The target is a fungal protein containing an SCP2 domain, a fold known for carrying lipids. The binder is a nanobody of 116 residues.

Target sequence: MSVSVDGFKSSLAFSQLKVGIDGLSATEKQAMVKQTGAVFEFLVKNAAGAQQAWTLDLKNQAGLTLEKGEVTKEAGAKPDITISVKDEDFVALAQGKLNGQKAFMSGKIKVKGAVMLATSKYN

Starting nanobody: QVQLVESGGGLVQPGGRLRLSCAASGFTGLIYRMQWYRQSPGTERELVAAINLLIGTTDYGDSVKGRFTISRDNAKTTVYLEMNSLKPEDTATYYCSAEGLISQYWGRGTQVTVSS

The predicted pose of the binder on its target:
């Protein structure tokens, strides 16, 4: 199932991510789920002001899905954390040209929900 | 606690090879990229190699392309740096780094010395 949306430069990065996750063995997917244990929602805003969501499920069954509009989906898991970012900044993150920590500290990405999961802090 | 532990550094002659390892543990969030950086005294830290842990893409600093290879063990959060055709200019402290969504972590580094 395609995760590409016209008008979003991030579509390539999400497509690559989906191919990568789908290509993992069952054992690799289980390890990723065990390591992460969270559902991430990425809210991406493009230059035209449109907003699109993608859901990365690393809690139930490793997968990336395209969310439909603003309406909460039936098929998707409820997100533990929501990451808001501009389209170009997400592309830079995916390319390694922008560091996630620096992006967060500079306000280029905004985080709602289970912040502890995003920081990888153990208590 | 999040830990990155580098190993495999040492003294080697020009033209030699080394394999560095970086083992990551204690993460409770998403780590999607790991890197090797290096720094010599009096210089800025420079990117040597990076790997995206989800999609498998790699990137290399210009001075090491064709000589160094980054790889990972998918069953363990461990990355490797295979260093071939080593030159005196490769002498540095090599640091492992891991990127989470809003965080970055660093190891303490391992020394690589290339000297005749």
């Amino acid at each position: 199932m395609s995760v590409s949306v016209d008008g979003f430069k991030s579509s390539l990065a999400f497509s690559q991510l989906k191919v990568g996750i789908d290509g993992l063995s069952a054992t690799e997917k289980q390890a990723m789920v065990k390591q992460t244990g969270a559902v991430f929602e990425f809210l991406v805003k493009n230059a035209a002001g449109a907003q699109q969501a993608w859901t990365l499920d690393l809690k139930n069954q490793a997968g990336l899905t395209l969310e439909k509009g603003e309406v909460t989906k039936e098929a998707g898991a409820k997100p533990d954390i929501t990451i808001s970012v501009k389209d170009e900044d997400f592309v830079a993150l995916a390319q390694g040209k922008l560091n996630g920590q620096k992006a967060f500290m500079s306000g280029k990405i905004k985080v709602k929900g289970a912040v502890m999961l995003a920081t990888s802090k153990y208590n | 606690q999040v830990q990155l532990v580098e190993s495999g550094g040492g003294l080697v002659q020009p033209g030699g090879r080394l394999r560095l390892s970086c083992a990551a543990s204690g993460f409770t969030g998403l780590i999607y990229r790991m890197q090797w950086y290096r720094q010599s005294p009096g210089t800025e830290r420079e990117l040597v190699a990076a790997i995206n842990l989800l999609i498998g893409t790699t990137d290399y600093g210009d001075s090491v392309k064709g000589r160094f290879t980054i790889s990972r063990d998918n069953a363990k959060t461990t990355v490797y740096l295979e260093m071939n055709s080593l030159k005196p200019e490769d002498t540095a402290t090599y640091y492992c780094s891991a990127e989470g969504l809003i965080s970055q972590y660093w190891g303490r580094g391992t020394q690589v010395t290339v000297s005749s």

The site on the target is mostly helical, including Gln16, Leu17, Met32 and Phe104, with the strand residues Phe40 and Ile83 and the stretch from Met116 to the end of the chain. Residues are numbered sequentially along each chain, not by an antibody scheme. All structures, and all verdicts on whether binding rises, falls or holds, are computed rather than measured. Each candidate is built from the reference, the best design so far, and compared with it.

Is predicted binding better after L30I + I102L + S103I, or not?

Result: Not. It is predicted to be far worse. In the reference, the binder's Leu30 in CDR1 rests on target Phe40, while in CDR3 Ile102 nestles among target Phe104, Ile109, Val111, Ala118 and Thr119, and Ser103 touches Thr119. The candidate has no reliable pose. Reshaping two hydrophobic contacts may spoil the fit, but no single edit can be blamed.

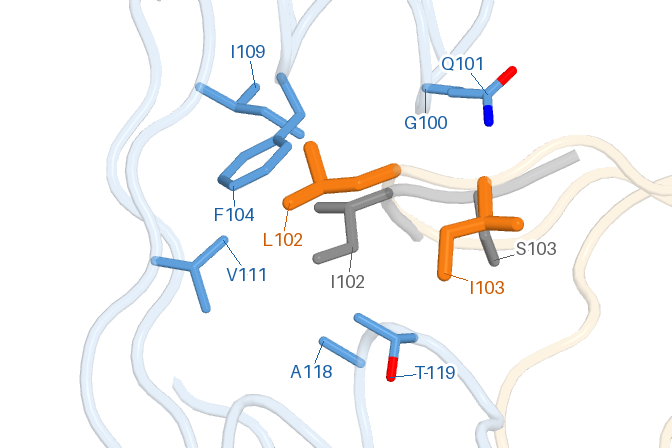
I102L and S103I, laid onto the earlier pose near target Phe104, Ile109 and Thr119, with old side chains gray, new ones orange and target residues blue. These views use one predicted model apiece and draw its polar contacts as dashes; the text follows the consensus of the predictions, so the two can differ.

Is the F27L + E99A candidate a weaker or stronger partner for the target?

Result: Much weaker, the prediction suggests. The binder's Phe27 in CDR1 only grazes target Gln35 and Ser120, and its Glu99 in CDR3 only grazes target Asn99 and Gly100, yet the candidate cannot be placed with confidence. Such light contacts do not explain the loss; one of these residues may support the shape of its loop.

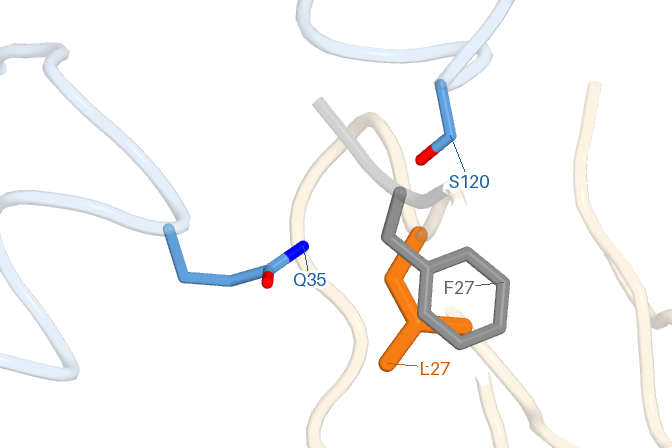
F27L, laid onto the earlier pose beside target Gln35 and Ser120.

Suppose someone swaps in I55M. Is that an upgrade for binding?

Result: Yes, a predicted upgrade. The binder's Met55 in CDR2 lies against target Gln16 and Leu17, just as isoleucine does, and its Thr28 gains contact with target Tyr122. The longer, more flexible methionine may settle better against this helix, though the unchanged partners leave the reason uncertain. This candidate becomes the reference.

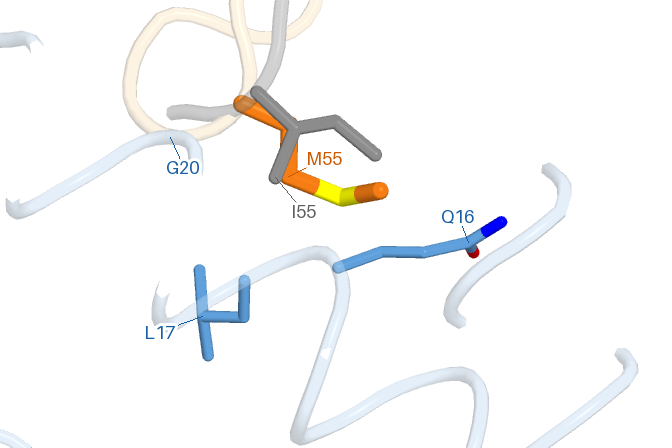
I55M beside target Gln16, Leu17 and Gly20.

Does the Y105R candidate bind the target more tightly than the reference does?

Result: No, about as tightly, as modelled. The binder's Tyr105 in CDR3 hydrogen-bonds to the backbone of target Thr119 and leans on Ser120, whereas arginine finds no lasting partner. Meanwhile, the binder's Leu30 gains a backbone hydrogen bond with target Leu117. The tyrosine seems dispensable, but the edit is not kept.

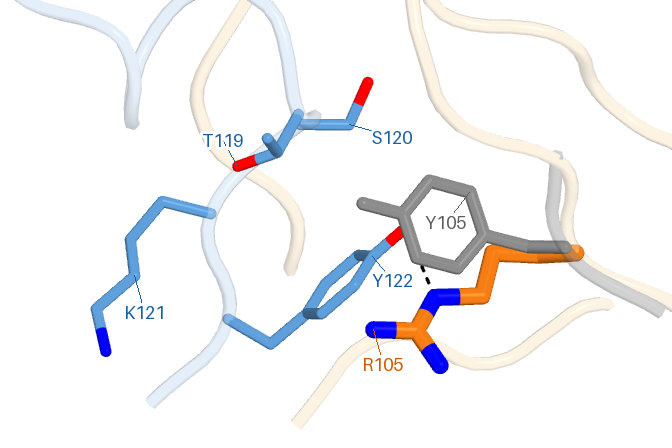
Y105R beside target Thr119, Ser120, Lys121 and Tyr122.

Is the L101H candidate a stronger binder than the reference?

Result: No, it is predicted to be far weaker. The binder's Leu101 in CDR3 sits against target Phe40, Ile83 and Ala118, and shares a backbone hydrogen bond with Ala118. With histidine, no dependable pose emerges. A flat, polar ring probably suits this greasy patch poorly.

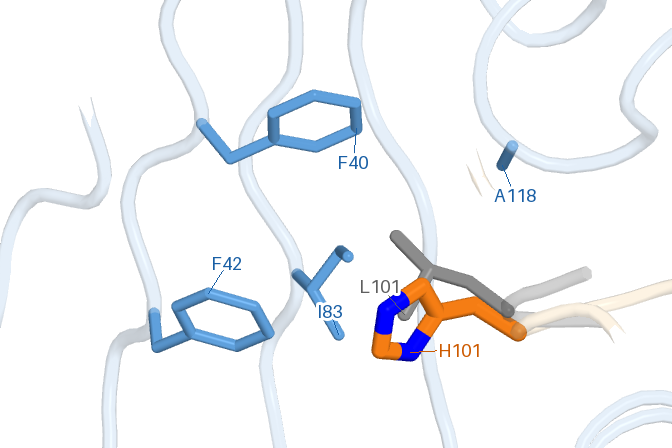
L101H, laid onto the earlier pose among target Phe40, Phe42, Ile83 and Ala118.

How does L101V + S103D + Y105H rate as a modification to binding?

Result: Very harmful, according to the prediction. These CDR3 edits shorten the hydrophobic side chain at 101 and replace Ser103 and Tyr105, both hydrogen-bonded to the backbone of target Thr119. The candidate has no trustworthy placement. Aspartate may be unwelcome near a backbone carbonyl, but the three effects cannot be separated.

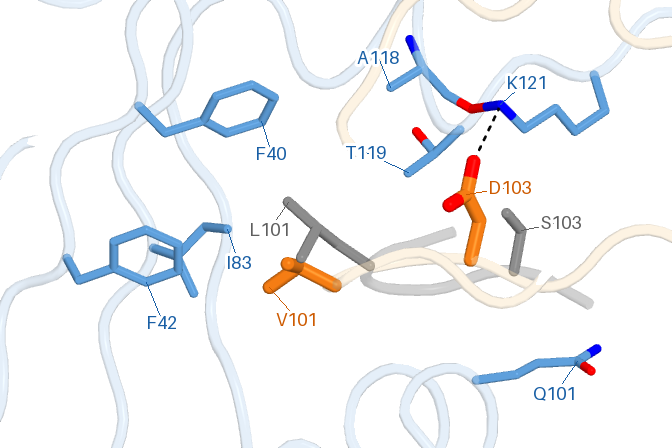
L101V and S103D near target Phe40, Ile83, Ala118 and Thr119.

Does R33H + L53N + E99D make predicted binding better, or not?

Result: Not better; about unchanged. In CDR1, His33 only brushes target Gly96, where arginine rests against it. Position 53 in CDR2 stays marginal, and the shorter Asp99 loses glutamate's hydrogen bond to target Asn99. The binder's Tyr32 and Asn52 gain hydrogen bonds to the backbones of target Gly100 and Ala94, respectively, while its Leu101 and Ile102 lose their backbone bonds to target Ala118. Gains and losses may cancel, and the reference stands.

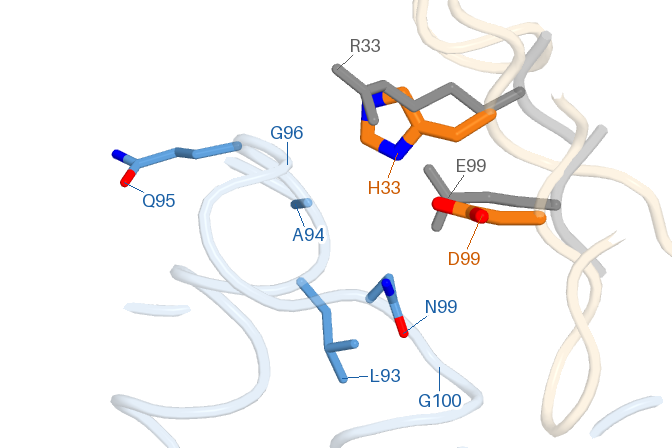
E99D and R33H near target Gly96, Asn99 and Gly100.

Does L30V make a weaker or stronger partner for the target?

Result: A far weaker one, by prediction. The binder's Leu30 meets target Phe40 with its side chain and hydrogen-bonds to Ser120 through its backbone. Valine is just one carbon smaller, yet the pose becomes uncertain. It may fall short of Phe40, or branching next to the backbone may disturb the loop. The earlier isoleucine branches there too, although it came with other edits.

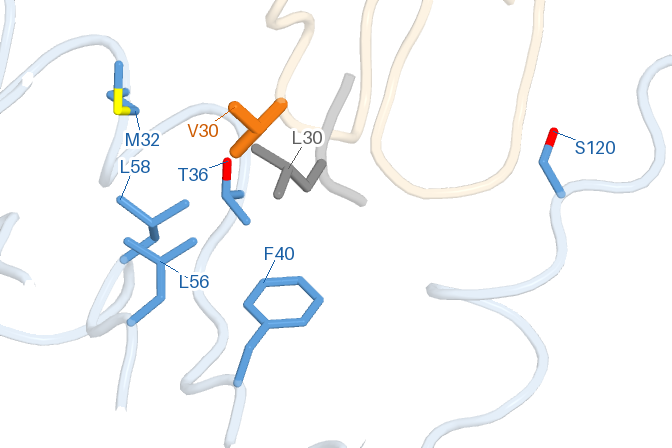
L30V near target Met32, Thr36, Phe40 and Leu58.

Suppose T28L + G29H goes in. Is that an upgrade?

Result: No, a large predicted downgrade. In CDR1, Thr28 hydrogen-bonds to the backbone of target Lys121 and touches Tyr122, while Gly29 skims target Gln35, Thr36, Leu117 and Ser120. No convincing pose survives. Leucine lacks threonine's hydroxyl and histidine adds bulk where there is no side chain, so either could be responsible.

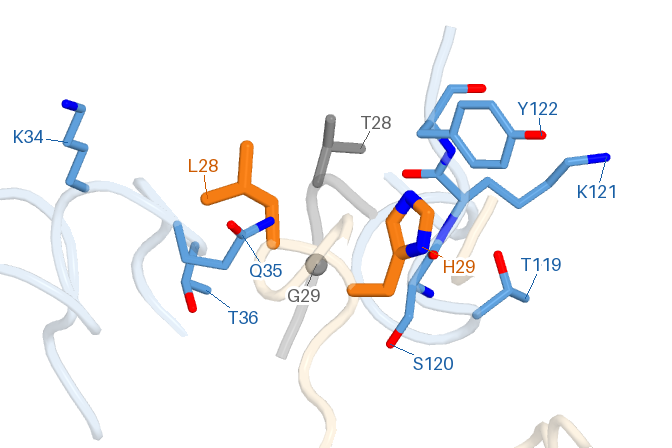
T28L and G29H, laid onto the earlier pose near target Gln35, Thr36, Lys121 and Tyr122.

Does the S103T candidate hold the target more tightly than the reference?

Result: No, it is expected to hold about as tightly. The binder's Thr103 still touches target Thr119 but lacks serine's hydrogen bond to that backbone. The binder's backbone bonds to target Ala118 and its contact with Tyr122 also disappear. These losses apparently cost little here, and the edit is set aside.

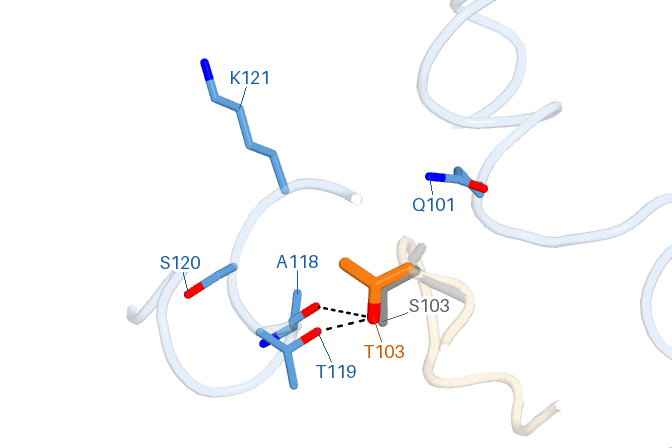
S103T near target Gln101, Ala118 and Thr119.

Is the T28E + S103I + Y105H candidate stronger than the reference?

Result: No, roughly equivalent in predicted binding. The binder's Glu28 forms a salt bridge with target Lys121, replacing threonine's contacts. Its Ile103 touches target Thr119 without a hydrogen bond, and its His105 hardly reaches target Ser120. The salt bridge may offset the lost bonds, and the reference stays. Since S103I and Y105H are tolerated here, suspicion for the earlier losses shifts toward the edits that accompanied them.

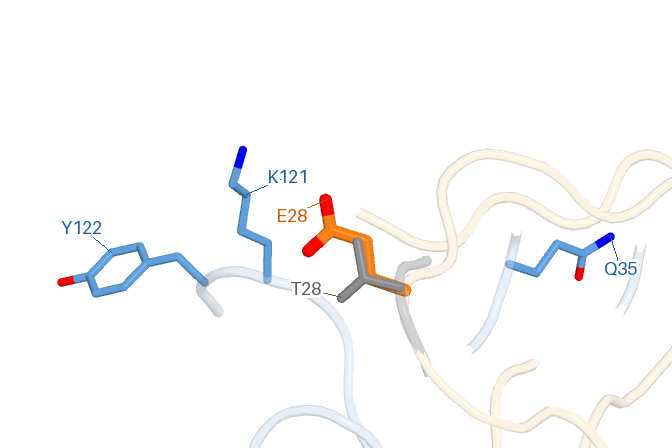
T28E beside target Gln35, Lys121 and Tyr122.

How does E99D + L101I + Y105R rate for binding?

Result: Beneficial, the prediction says. The binder's Asp99 gives up the hydrogen bond to target Asn99. Its Ile101 stays against target Ile83 and Ala118 but loses Phe40 and the backbone bond, while Arg105 now hydrogen-bonds to target Ser120. Elsewhere, the binder's Val2 and Asn74 reach target Ser120 and Met32, respectively, and some other contacts lapse. Y105R alone is neutral, so the gain may come from the other edits or from the combination. All three pass into the new reference.

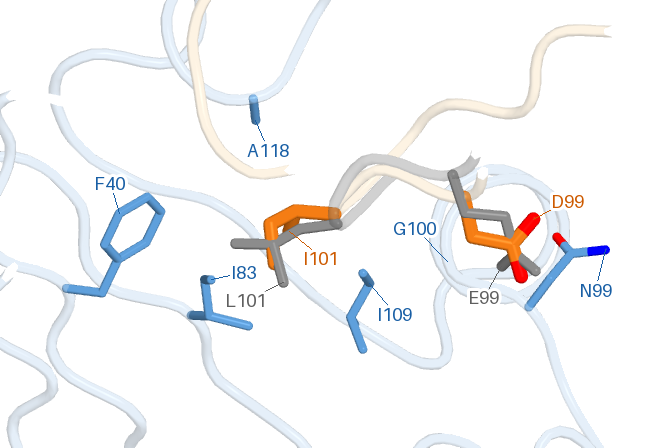
L101I and E99D near target Phe40, Ile83, Asn99 and Ala118.

Is predicted binding better with Y32F, or not?

Result: Not. It comes out worse. In the current reference, the binder's Tyr32 in CDR1 hydrogen-bonds to the backbone of target Gly100. Phenylalanine keeps the ring but lacks the hydroxyl, and merely brushes target Leu93. The binder's Arg33 also loses touch with target Gly96. New CDR3 contacts with target Phe42, Ile109 and Ala118 apparently do not compensate.

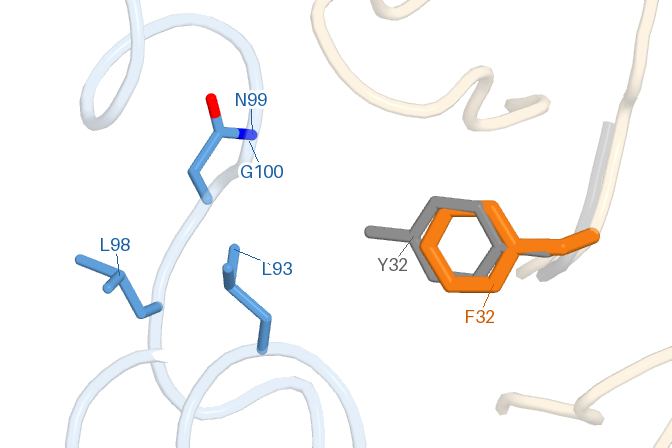
Y32F near target Leu93, Leu98, Asn99 and Gly100.

Is the Y32M candidate a weaker or stronger partner?

Result: Weaker, it appears from the prediction. Methionine at the binder's position 32 loses the bond to target Gly100 and makes no persistent contact, although the binder's Ile102 picks up target Ile109 and Val111. Neither replacement has tyrosine's hydroxyl, which suggests that its hydrogen bond matters more than hydrophobic bulk. Tyr32 stays.

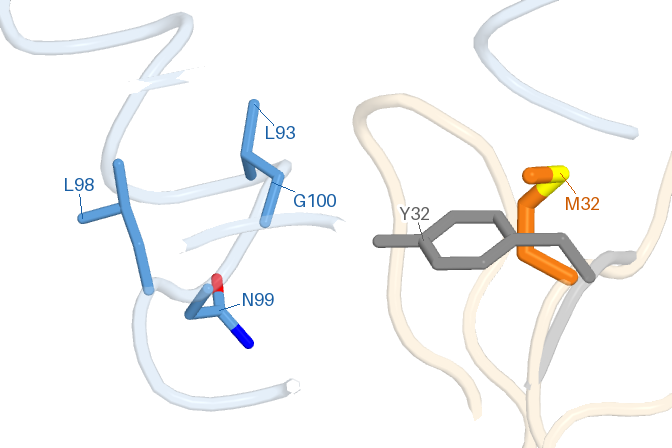
Y32M near target Leu93, Leu98, Asn99 and Gly100.

Suppose someone swaps in G29S. Does that upgrade binding?

Result: No, it is a steep predicted downgrade. The binder's Gly29 hydrogen-bonds through its backbone to target Thr36, and with serine the candidate cannot be positioned reliably. Even a small side chain may crowd the target, or the loop may need a bend that favors glycine. Either would also fit the earlier loss with histidine here.

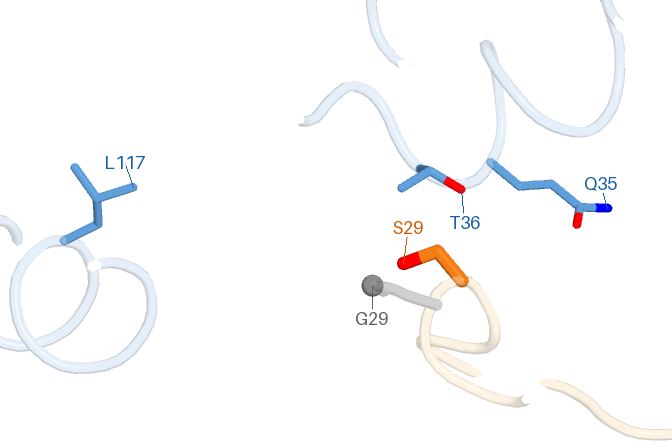
G29S beside target Gln35, Thr36 and Leu117.

Does the G100E + I101V candidate bind more tightly than the reference?

Result: Yes, more tightly, as computed. The binder's Gly100 in CDR3 scarcely meets the target, but Glu100 lies along target Thr119 and Ser120 and hydrogen-bonds to both the backbone and the side chain of Ser120. Val101 keeps contact with target Ile83 and Ala118 and restores the backbone bond to Ala118, so valine is acceptable in this setting. In CDR1, Thr28 and Gly29 gain bonds to the backbone of target Met116, while Gly29 releases Thr36. The added hydrogen bonds plausibly explain the gain, though neither edit is isolated. Both are kept.

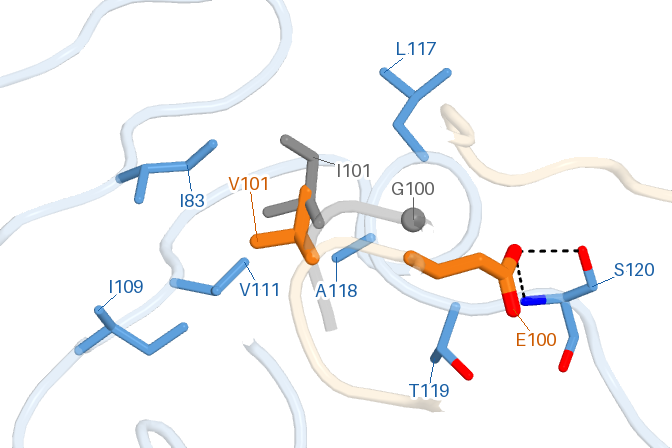
I101V and G100E near target Ile83, Ala118, Thr119 and Ser120.

That candidate is the best overall. It differs from the start by I55M + E99D + G100E + L101V + Y105R, ranks far above it in predicted binding, and has a confidently modelled interface.

Final nanobody: QVQLVESGGGLVQPGGRLRLSCAASGFTGLIYRMQWYRQSPGTERELVAAINLLMGTTDYGDSVKGRFTISRDNAKTTVYLEMNSLKPEDTATYYCSADEVISQRWGRGTQVTVSS

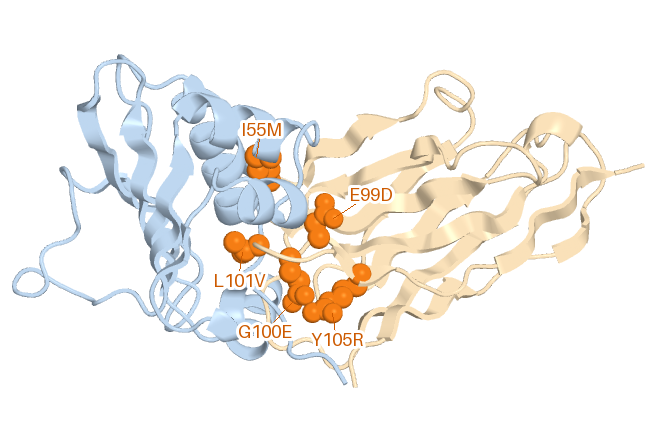
The final complex, with the target pale blue, the binder pale orange and the side chains that differ from the start as orange spheres.

For this target, the predictions favor hydrophobic anchors surrounded by hydrogen bonds. The anchors are the binder's Leu30 against target Phe40, an aliphatic residue at 101 against target Ile83 and Ala118, Ile102 against target Phe104, and Leu54 and Met55 against target Leu17. Of these, only Met55 improves the prediction as a lone edit.

Around them, CDR1 and CDR3 bond to the target's Met116 to Ser120 stretch, largely through backbone atoms. The predictions favor glycine at the binder's position 29, tyrosine at 32 to reach the target backbone, and glutamate at 100, paired with Val101, to engage target Ser120. Binder positions 103 and 105 accept several side chains, and 99 accepts either acid.

They disfavor adding a side chain at binder position 29, shortening Leu30 to valine, removing the hydroxyl at 32 and placing histidine at 101. Changing Phe27 and Glu99 together to leucine and alanine also fares badly, so even lightly touching residues deserve caution.